# A helical minibinder for a bacterial nucleotidyl transferase domain

A tryptophan on one of the target's helices offers a broad aromatic face for a binder to cover. The target is a bacterial polymerase nucleotidyl transferase domain-containing protein, and the binder has 75 residues and three helices. Every structure and binding outcome here comes from computational prediction, not measurement.

Target sequence: MAQIDPSVIKKASTALRVVSRLASVDGAYLFGSQVEGMSDPWSDIDLAVFVEDFEKWNLRDWVRASVEVQKEAGDDVEVHFFPATALRERDPAGFAAWILTHGVDMRVVANCALSS

Starting binder: SEERRRYLERMGTQMRYFHRMLVDAASSSSGSSSSSSGSDSAFEAIIASLDPGDRAIVKRLMPRFMRKYRAFLNQ

In silico complex, binder last:
Amino acid sequence: MAQIDPSVIKKASTALRVVSRLASVDGAYLFGSQVEGMSDPWSDIDLAVFVEDFEKWNLRDWVRASVEVQKEAGDDVEVHFFPATALRERDPAGFAAWILTHGVDMRVVANCALSS
Amino acid sequence: SEERRRYLERMGTQMRYFHRMLVDAASSSSGSSSSSSGSDSAFEAIIASLDPGDRAIVKRLMPRFMRKYRAFLNQ
Repeated sequence: MAQIDPSVIKKASTALRVVSRLASVDGAYLFGSQVEGMSDPWSDIDLAVFVEDFEKWNLRDWVRASVEVQKEAGDDVEVHFFPATALRERDPAGFAAWILTHGVDMRVVANCALSS
Repeated sequence: SEERRRYLERMGTQMRYFHRMLVDAASSSSGSSSSSSGSDSAFEAIIASLDPGDRAIVKRLMPRFMRKYRAFLNQ
């Protein structure tokens, strides 16, 4: 597992806290260049966040959540919202199977508690 | 490779949800738009309803995300 810059973990943890205030989060995983070991100071931080009832969100909900994340975590964190059901489906070719194998669980690296 | 294919699937899933949100917003904001630019109008209405500081944030965030979305539509 590639080592992740502590500042990346801090920013991702802040973003996760912001989303957790707005919604019920079932899982959160770092992915992209920060995980693949190709990071540099200019790379975006990619965080996948699995949200209960995300399929009921409208565009205003998405905009509000994205704005709140950027206000507290900065504009170098990009949060990717997914429905929590994607974690439960466990399609081997799907995103959840990939992220569980290749992503970095925020509970492990940031010692963050998630709801439920 | 398989990693690239899975990345494309991940982006596709996210973009499908975003696409639905745009379409729904465009339908509720005016309903009689004569072009696909109706989704841009729905964004502008939401942006205009935000406080000035929040508007600045969306304007920085949105071009990045819209580039990914347009790339997704063109694949």

That tryptophan is the target's Trp62, and it forms a hydrophobic patch with Leu59 and Val63. Elsewhere on the target, His80, Phe82 and Phe95 meet the binder's first helix. All changes are made in the binder, and each mutant is compared with the working design, the best one so far.

## The patch around Trp62

We begin with Met11→Gln and Met21→Tyr. Met11 rests on target His80, while Met21 lies among target Phe54, Trp57, Asn58, Leu59 and Trp62. Predicted affinity decreases, and no reliable complex emerges. A rigid ring may fit poorly where flexible methionine sat, though either change could be responsible.

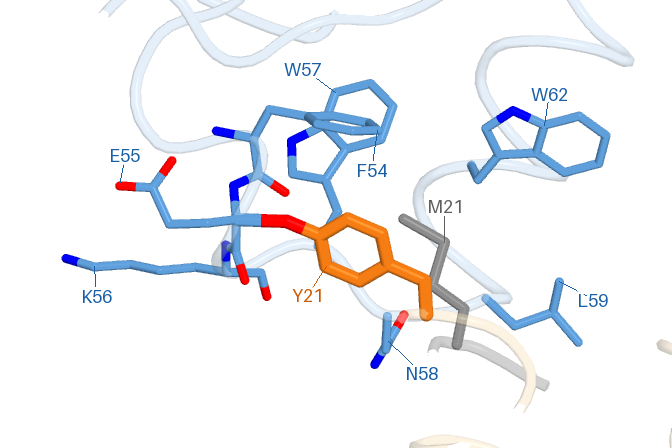
Met21→Tyr near target Phe54, Leu59 and Trp62, with the old side chain gray, the new one orange and the target blue. Each close-up shows one of several predicted models, with close polar atoms joined by dashes; the text counts only contacts that most of the models share.

The next mutant combines Tyr17→Phe, Met21→Gln and Leu61→Gln. Tyr17 touches target Phe54 and Pro83, Met21 the Trp62 patch, and Leu61 target Ser66. It is expected to be a weaker binder, and its placement is uncertain. Losing hydrophobic side chains on two helices at once may be too costly.

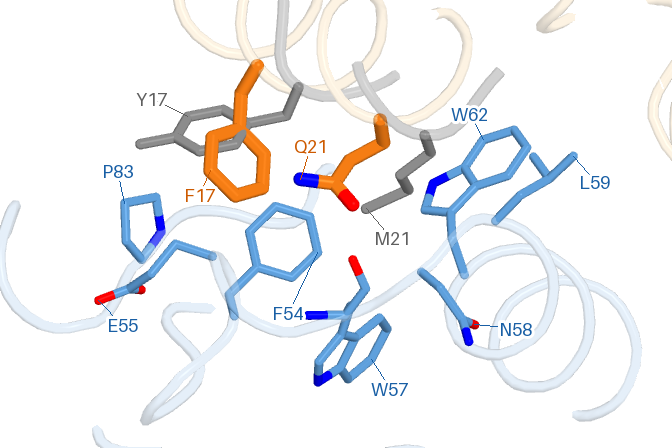
Met21→Gln and Tyr17→Phe near target Phe54, Trp62 and Pro83.

Now take Glu3→Tyr, Phe18→Asp and Leu22→Arg. Glu3 grazes target Trp98 and His102, Phe18 lies against target Trp62, and Leu22 against target Leu59. Predicted affinity falls, with no dependable binding mode. Charges facing a nonpolar patch are the likeliest cause, since burial strips them of water.

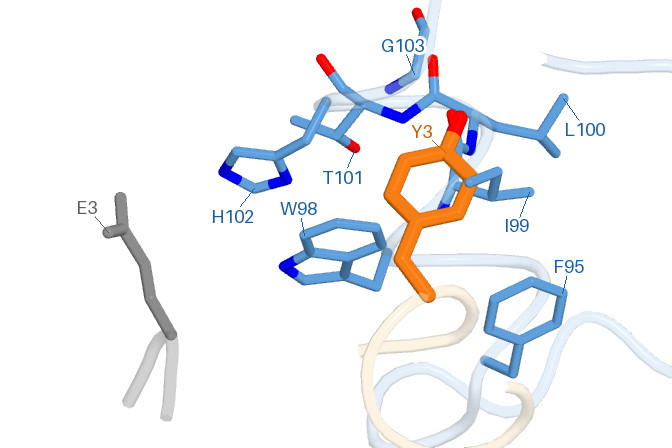
Glu3→Tyr, overlaid on the earlier pose, near target Trp98 and His102.

Met21→Gln returns with Phe65→Tyr, both at positions touching target Trp62. Predicted affinity is about unchanged, so the starting design stays. The binder shifts: Gln21 hydrogen-bonds to the backbone of target Trp57 and Leu59, and Tyr65 also reaches target Glu78, but binder Phe43 and Ile46 leave Leu59. Gains and losses may cancel.

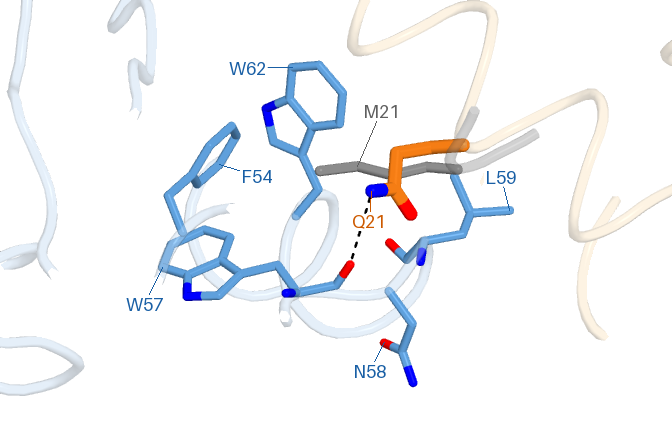
Met21→Gln beside target Trp57, Leu59 and Trp62.

Another mutant carries Arg6→Glu, Met21→Glu and Phe65→Gly. Arg6 brushes target Trp98, and the other two cover Trp62. Weaker binding is expected, and the binder finds no convincing position. Glutamate brings charge to the patch and glycine tends to destabilize helices, but their effects cannot be separated.

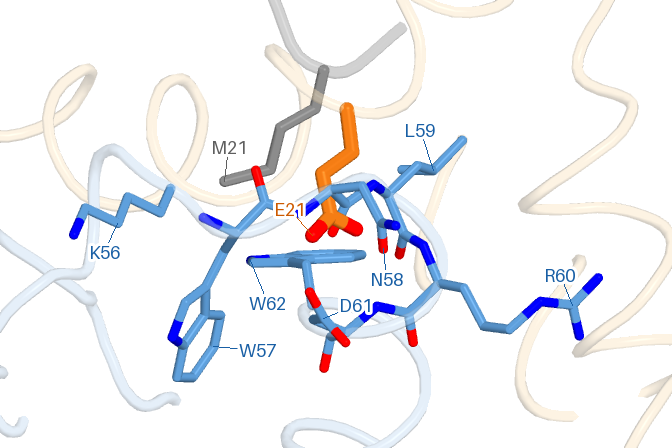
Met21→Glu, overlaid on the earlier pose, near target Asn58, Leu59 and Trp62.

## His80 and the binder's third helix

Consider Arg10→Gln with Gln14→Glu. Arg10 lies on target Phe95 and Trp98, while Gln14 hydrogen-bonds to target His80 and touches Phe82. Predicted affinity increases, and this becomes the working design. Gln10 keeps Phe95, and Glu14 keeps its predecessor's partners. A carboxylate may accept histidine's hydrogen bond better, although neither change is tested alone.

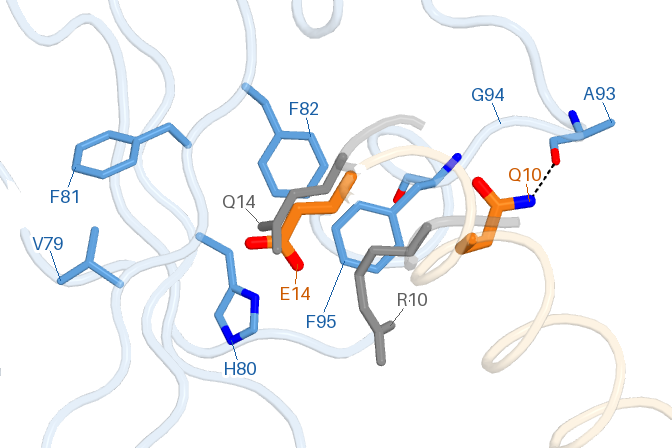
Arg10→Gln and Gln14→Glu near target His80, Phe82 and Phe95.

On the third helix come Val58→Ala, Leu61→Ile and Arg64→Lys. Val58 skims target Val63 and Val67, Leu61 touches target Ser66, and Arg64 pairs with target Asp44. The mutant is expected to be a stronger binder, and all three changes are kept. Ile61 spreads across target Trp62, Ser66, Val67 and Gln70, which plausibly outweighs the lost salt bridge.

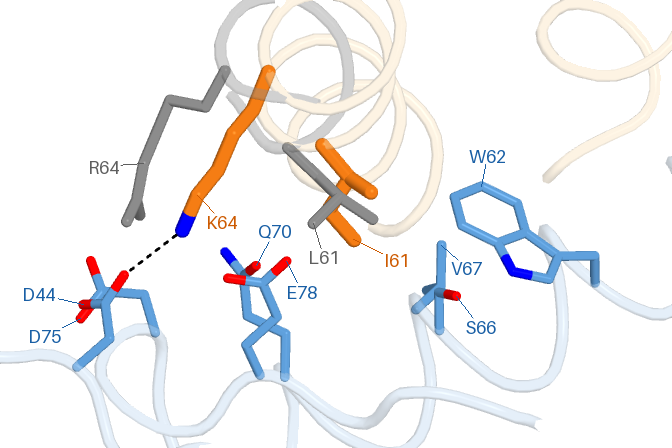
Leu61→Ile and Arg64→Lys near target Asp44, Trp62, Ser66 and Val67.

Next are Leu50→Val, Lys64→Arg and Lys68→Tyr. Leu50 only just reaches target Val63, Lys64 has no stable partner, and Lys68 forms a salt bridge with target Glu78. Predicted affinity drops. Binder Arg64 regains target Asp44, but Tyr68 scarcely meets Glu78 and binder Phe43 loses target Leu59. The Glu78 pairing may be the more valuable one.

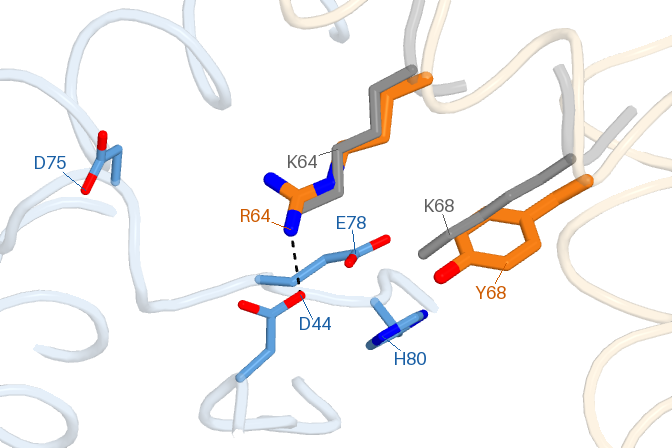
Lys64→Arg and Lys68→Tyr near target Asp44 and Glu78.

## The rim of the site

Glu9→Ala replaces a residue with no lasting target contact. Predicted affinity holds level, and the change is set aside. Alanine makes no steady contact either.

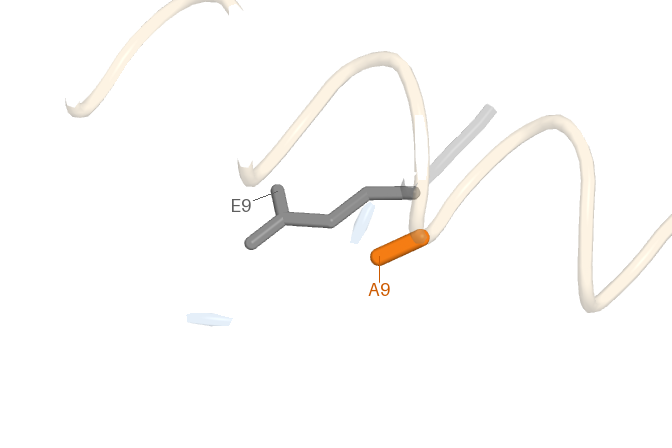
Glu9→Ala, with no target residue close enough to draw.

Arg20→Tyr replaces a side chain that hydrogen-bonds to the backbone of target Glu55. The mutant is expected to bind about as well and is not adopted. Tyrosine finds no partner, suggesting that this bond contributes little here.

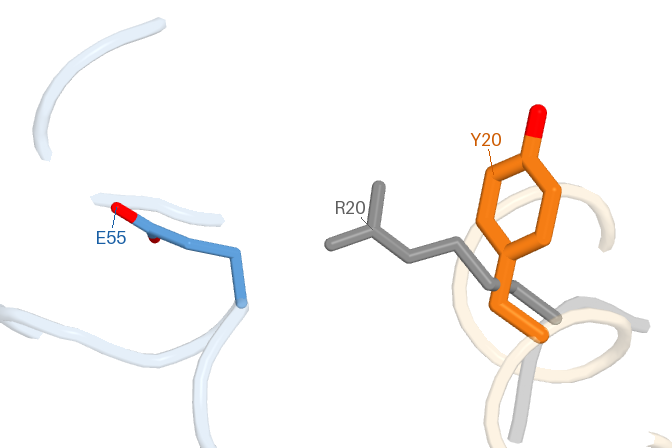
Arg20→Tyr beside target Glu55.

Phe65→Gln alters a ring now lying against target Trp62 and Glu78. Predicted affinity rises, and the working design takes the glutamine. It still touches Trp62 but leaves Glu78. A smaller, polar side chain may better suit this border between an aromatic ring and a charge.

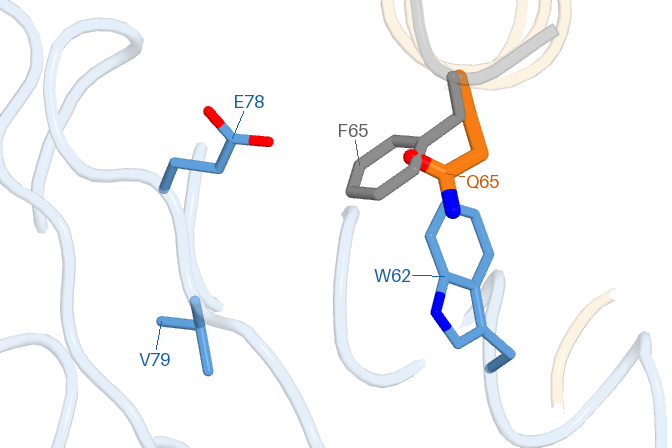
Phe65→Gln near target Trp62 and Glu78.

## Phe95 and the flanking contacts

One mutant joins Arg5→Glu, Glu14→Arg, Ile46→Gln and Ile61→Tyr. Arg5 grazes target Ala93, Glu14 bonds to target His80, Ile46 covers target Leu59, Arg60 and Val63, and Ile61 sits by target Trp62 and Val67. Predicted affinity decreases sharply, and no trustworthy complex forms. Reversing the charge at His80 while disturbing both isoleucines probably removes several supports together.

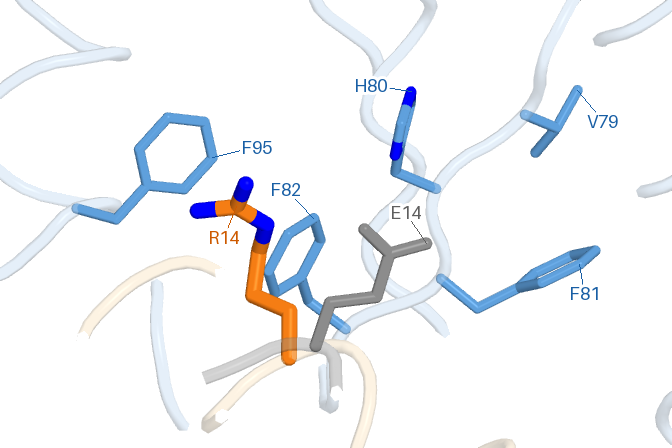
Glu14→Arg, overlaid on the earlier pose, near target His80 and Phe82.

Glu9→Ala reappears with Thr13→Glu, Ser49→Glu and Met62→Leu. Glu9 by now touches target Phe95, Thr13 rests on target Phe82, Ser49 hydrogen-bonds to target Arg60, and Met62 meets target Trp62 and Val63. A stronger binder is expected, so all four carry forward.

Glu13 bonds to the backbone of target Phe95, Glu49 forms salt bridges with target Arg60 and Arg64, and Leu62 retains Val63. Binder Arg6 also gains target Phe31, Glu36 and Phe95. The added polar pairings may explain the gain.

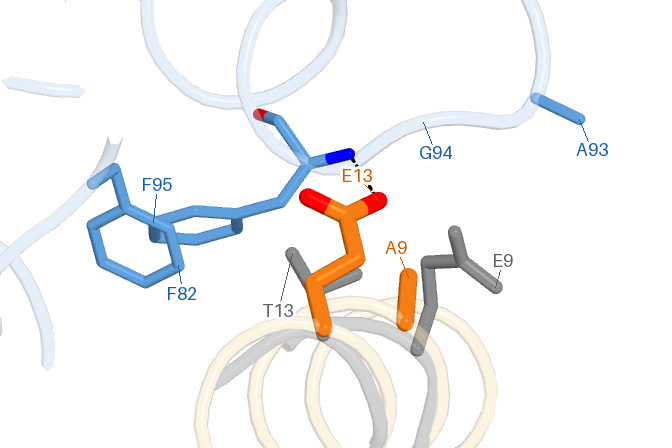
Thr13→Glu and Glu9→Ala near target Phe82 and Phe95.

Then come Ala9→Gln, Tyr17→Met and Ile61→Tyr. Ala9 touches target Phe95, Tyr17 target Phe54 and Pro83, and Ile61 the target helix from Trp62 to Gln70. Predicted affinity declines. Met17 keeps the old partners, but Gln9 leaves Phe95 and Tyr61 leaves target Val67. The larger side chains at 9 and 61 may fit less snugly.

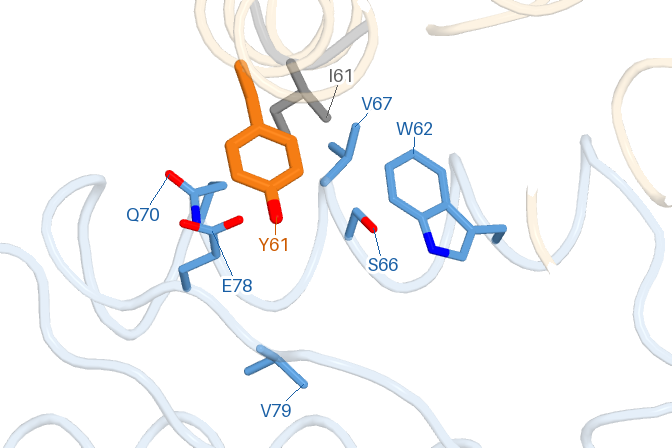
Ile61→Tyr near target Trp62, Ser66, Val67 and Gln70.

## Along the first helix to Phe54

Take Gln10→Lys, Tyr17→Asp and Ser30→Gly. Gln10 now lies on target Phe31 and Phe95 and bonds to His80, Tyr17 rests on target Phe54 and Pro83, and Ser30 has no steady partner. This is expected to be a much weaker binder. The pose moves, Lys10 keeps only glancing contacts, Asp17 has no lasting ones, and binder Arg6 loses target Phe31, Glu36 and Phe95. Lysine may unseat this end of the helix.

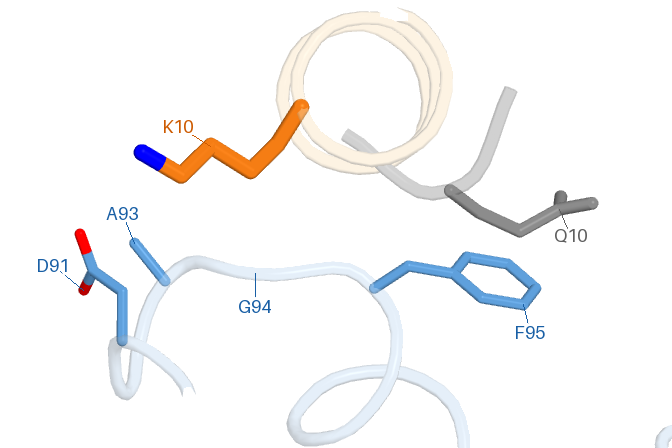
Gln10→Lys near target Ala93 and Phe95, with the old binder overlaid on the new pose.

Tyr17→Asp is also tried with Asp24→Glu and Pro63→Ala. Of the old residues, only Tyr17 steadily touches the target, at Phe54 and Pro83. Predicted affinity increases, giving a new working design. Asp17 keeps Phe54, Glu24 brushes target Trp57 and Asn58, and binder Arg20 gains a bond to the Phe54 backbone. Removing proline may also steady the third helix. Asp17 alone is therefore unlikely to explain the previous mutant's loss.

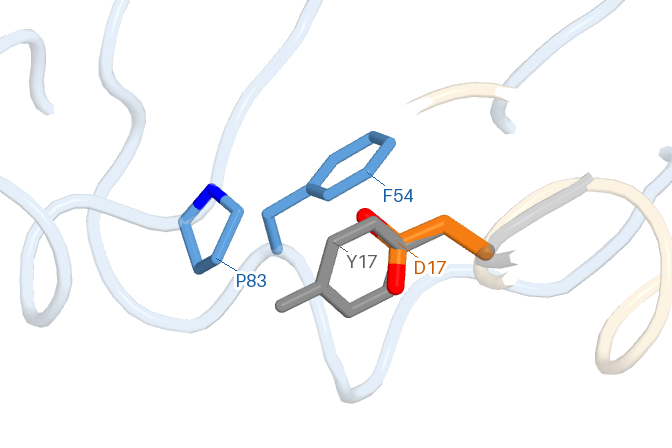
Tyr17→Asp beside target Phe54 and Pro83.

## The target helix from Leu59 to Lys71

Glu49→Ser reverts the residue paired with target Arg60 and Arg64. Predicted affinity barely moves, and Glu49 stays. Serine hydrogen-bonds to both arginines, so a charge seems unnecessary here.

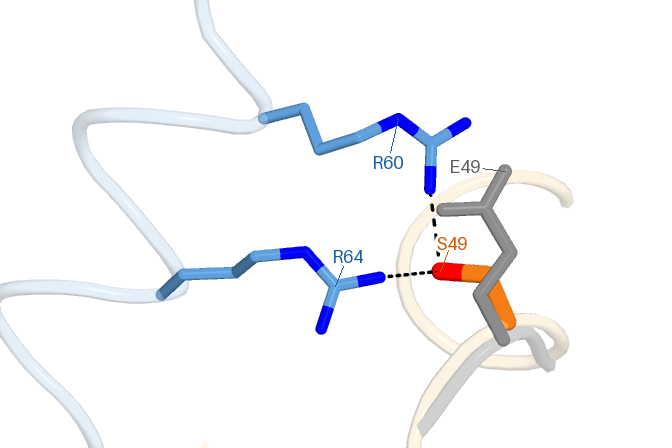
Glu49→Ser beside target Arg60 and Arg64.

Phe18→Glu replaces a ring packed against target Leu59 and Trp62. Predicted affinity falls steeply. Glu18 touches Trp62 but loses Leu59, and binder Arg6 and Arg20 lose contacts farther away. As a lone change, it suggests that the patch needs nonpolar cover, consistent with the earlier Asp18 mutant.

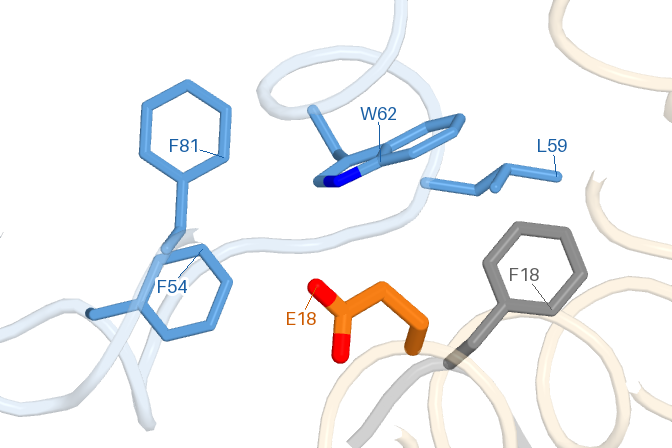
Phe18→Glu near target Leu59 and Trp62.

Ser37→Ala comes with Asp54→Glu. Ser37 is a loop residue with no steady target contact, while Asp54 touches target Val67 and pairs with Lys71, close to the like-charged Glu68. The mutant is expected to be a far weaker binder. The salt bridge survives, but the pose shifts and binder Arg6 loses target Glu36 and Trp98. The local contacts do not explain so large an effect.

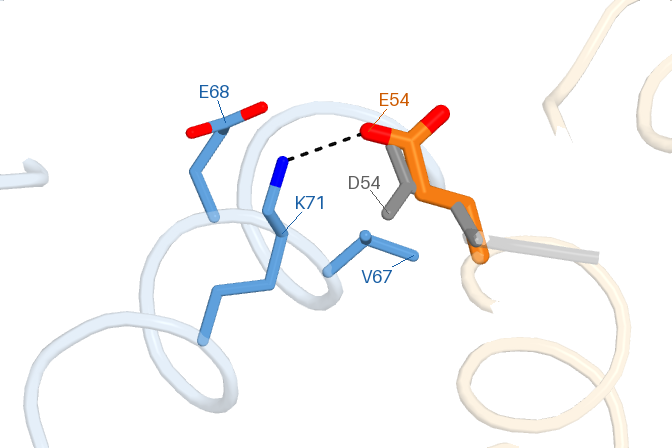
Asp54→Glu near target Val67, Glu68 and Lys71.

## What the target asks of a binder

The best design is the one that gained Tyr17→Asp, Asp24→Glu and Pro63→Ala. Its modelled interface is confident, and its predicted affinity is far above that of the start.

Final binder: SEERRRYLAQMGEEMRDFHRMLVEAASSSSGSSSSSSGSDSAFEAIIAELDPGDRAIAKRILAKQMRKYRAFLNQ

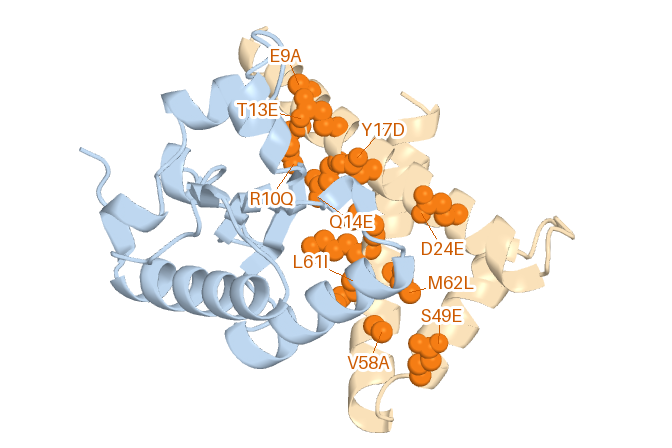
The final complex, with the target pale blue, the binder pale orange and side chains that differ from the start as orange spheres.

The predictions favor nonpolar cover over target Leu59, Trp62, Val63 and Val67, supplied by binder Phe18, Met21, Ile46 and Ile61. The evidence is most direct for Phe18. At the edge of this patch, position 65 does better with glutamine than phenylalanine.

Around that core, the favored designs use polar side chains. Binder Gln10 and Glu13 meet target Phe95, and Glu14 bonds to target His80. Binder Arg6, Asp54 and Lys68 pair with target Glu36, Lys71 and Glu78, respectively. Position 49 accepts either glutamate or serine opposite the target's arginines.

Above all, the predictions argue against an acid at binder position 18. With less certainty, because these changes came in groups, they also disfavor glutamate or tyrosine at 21, positive charge at 10 or 14, tyrosine at 61 or 68, and lengthening Asp54 to glutamate.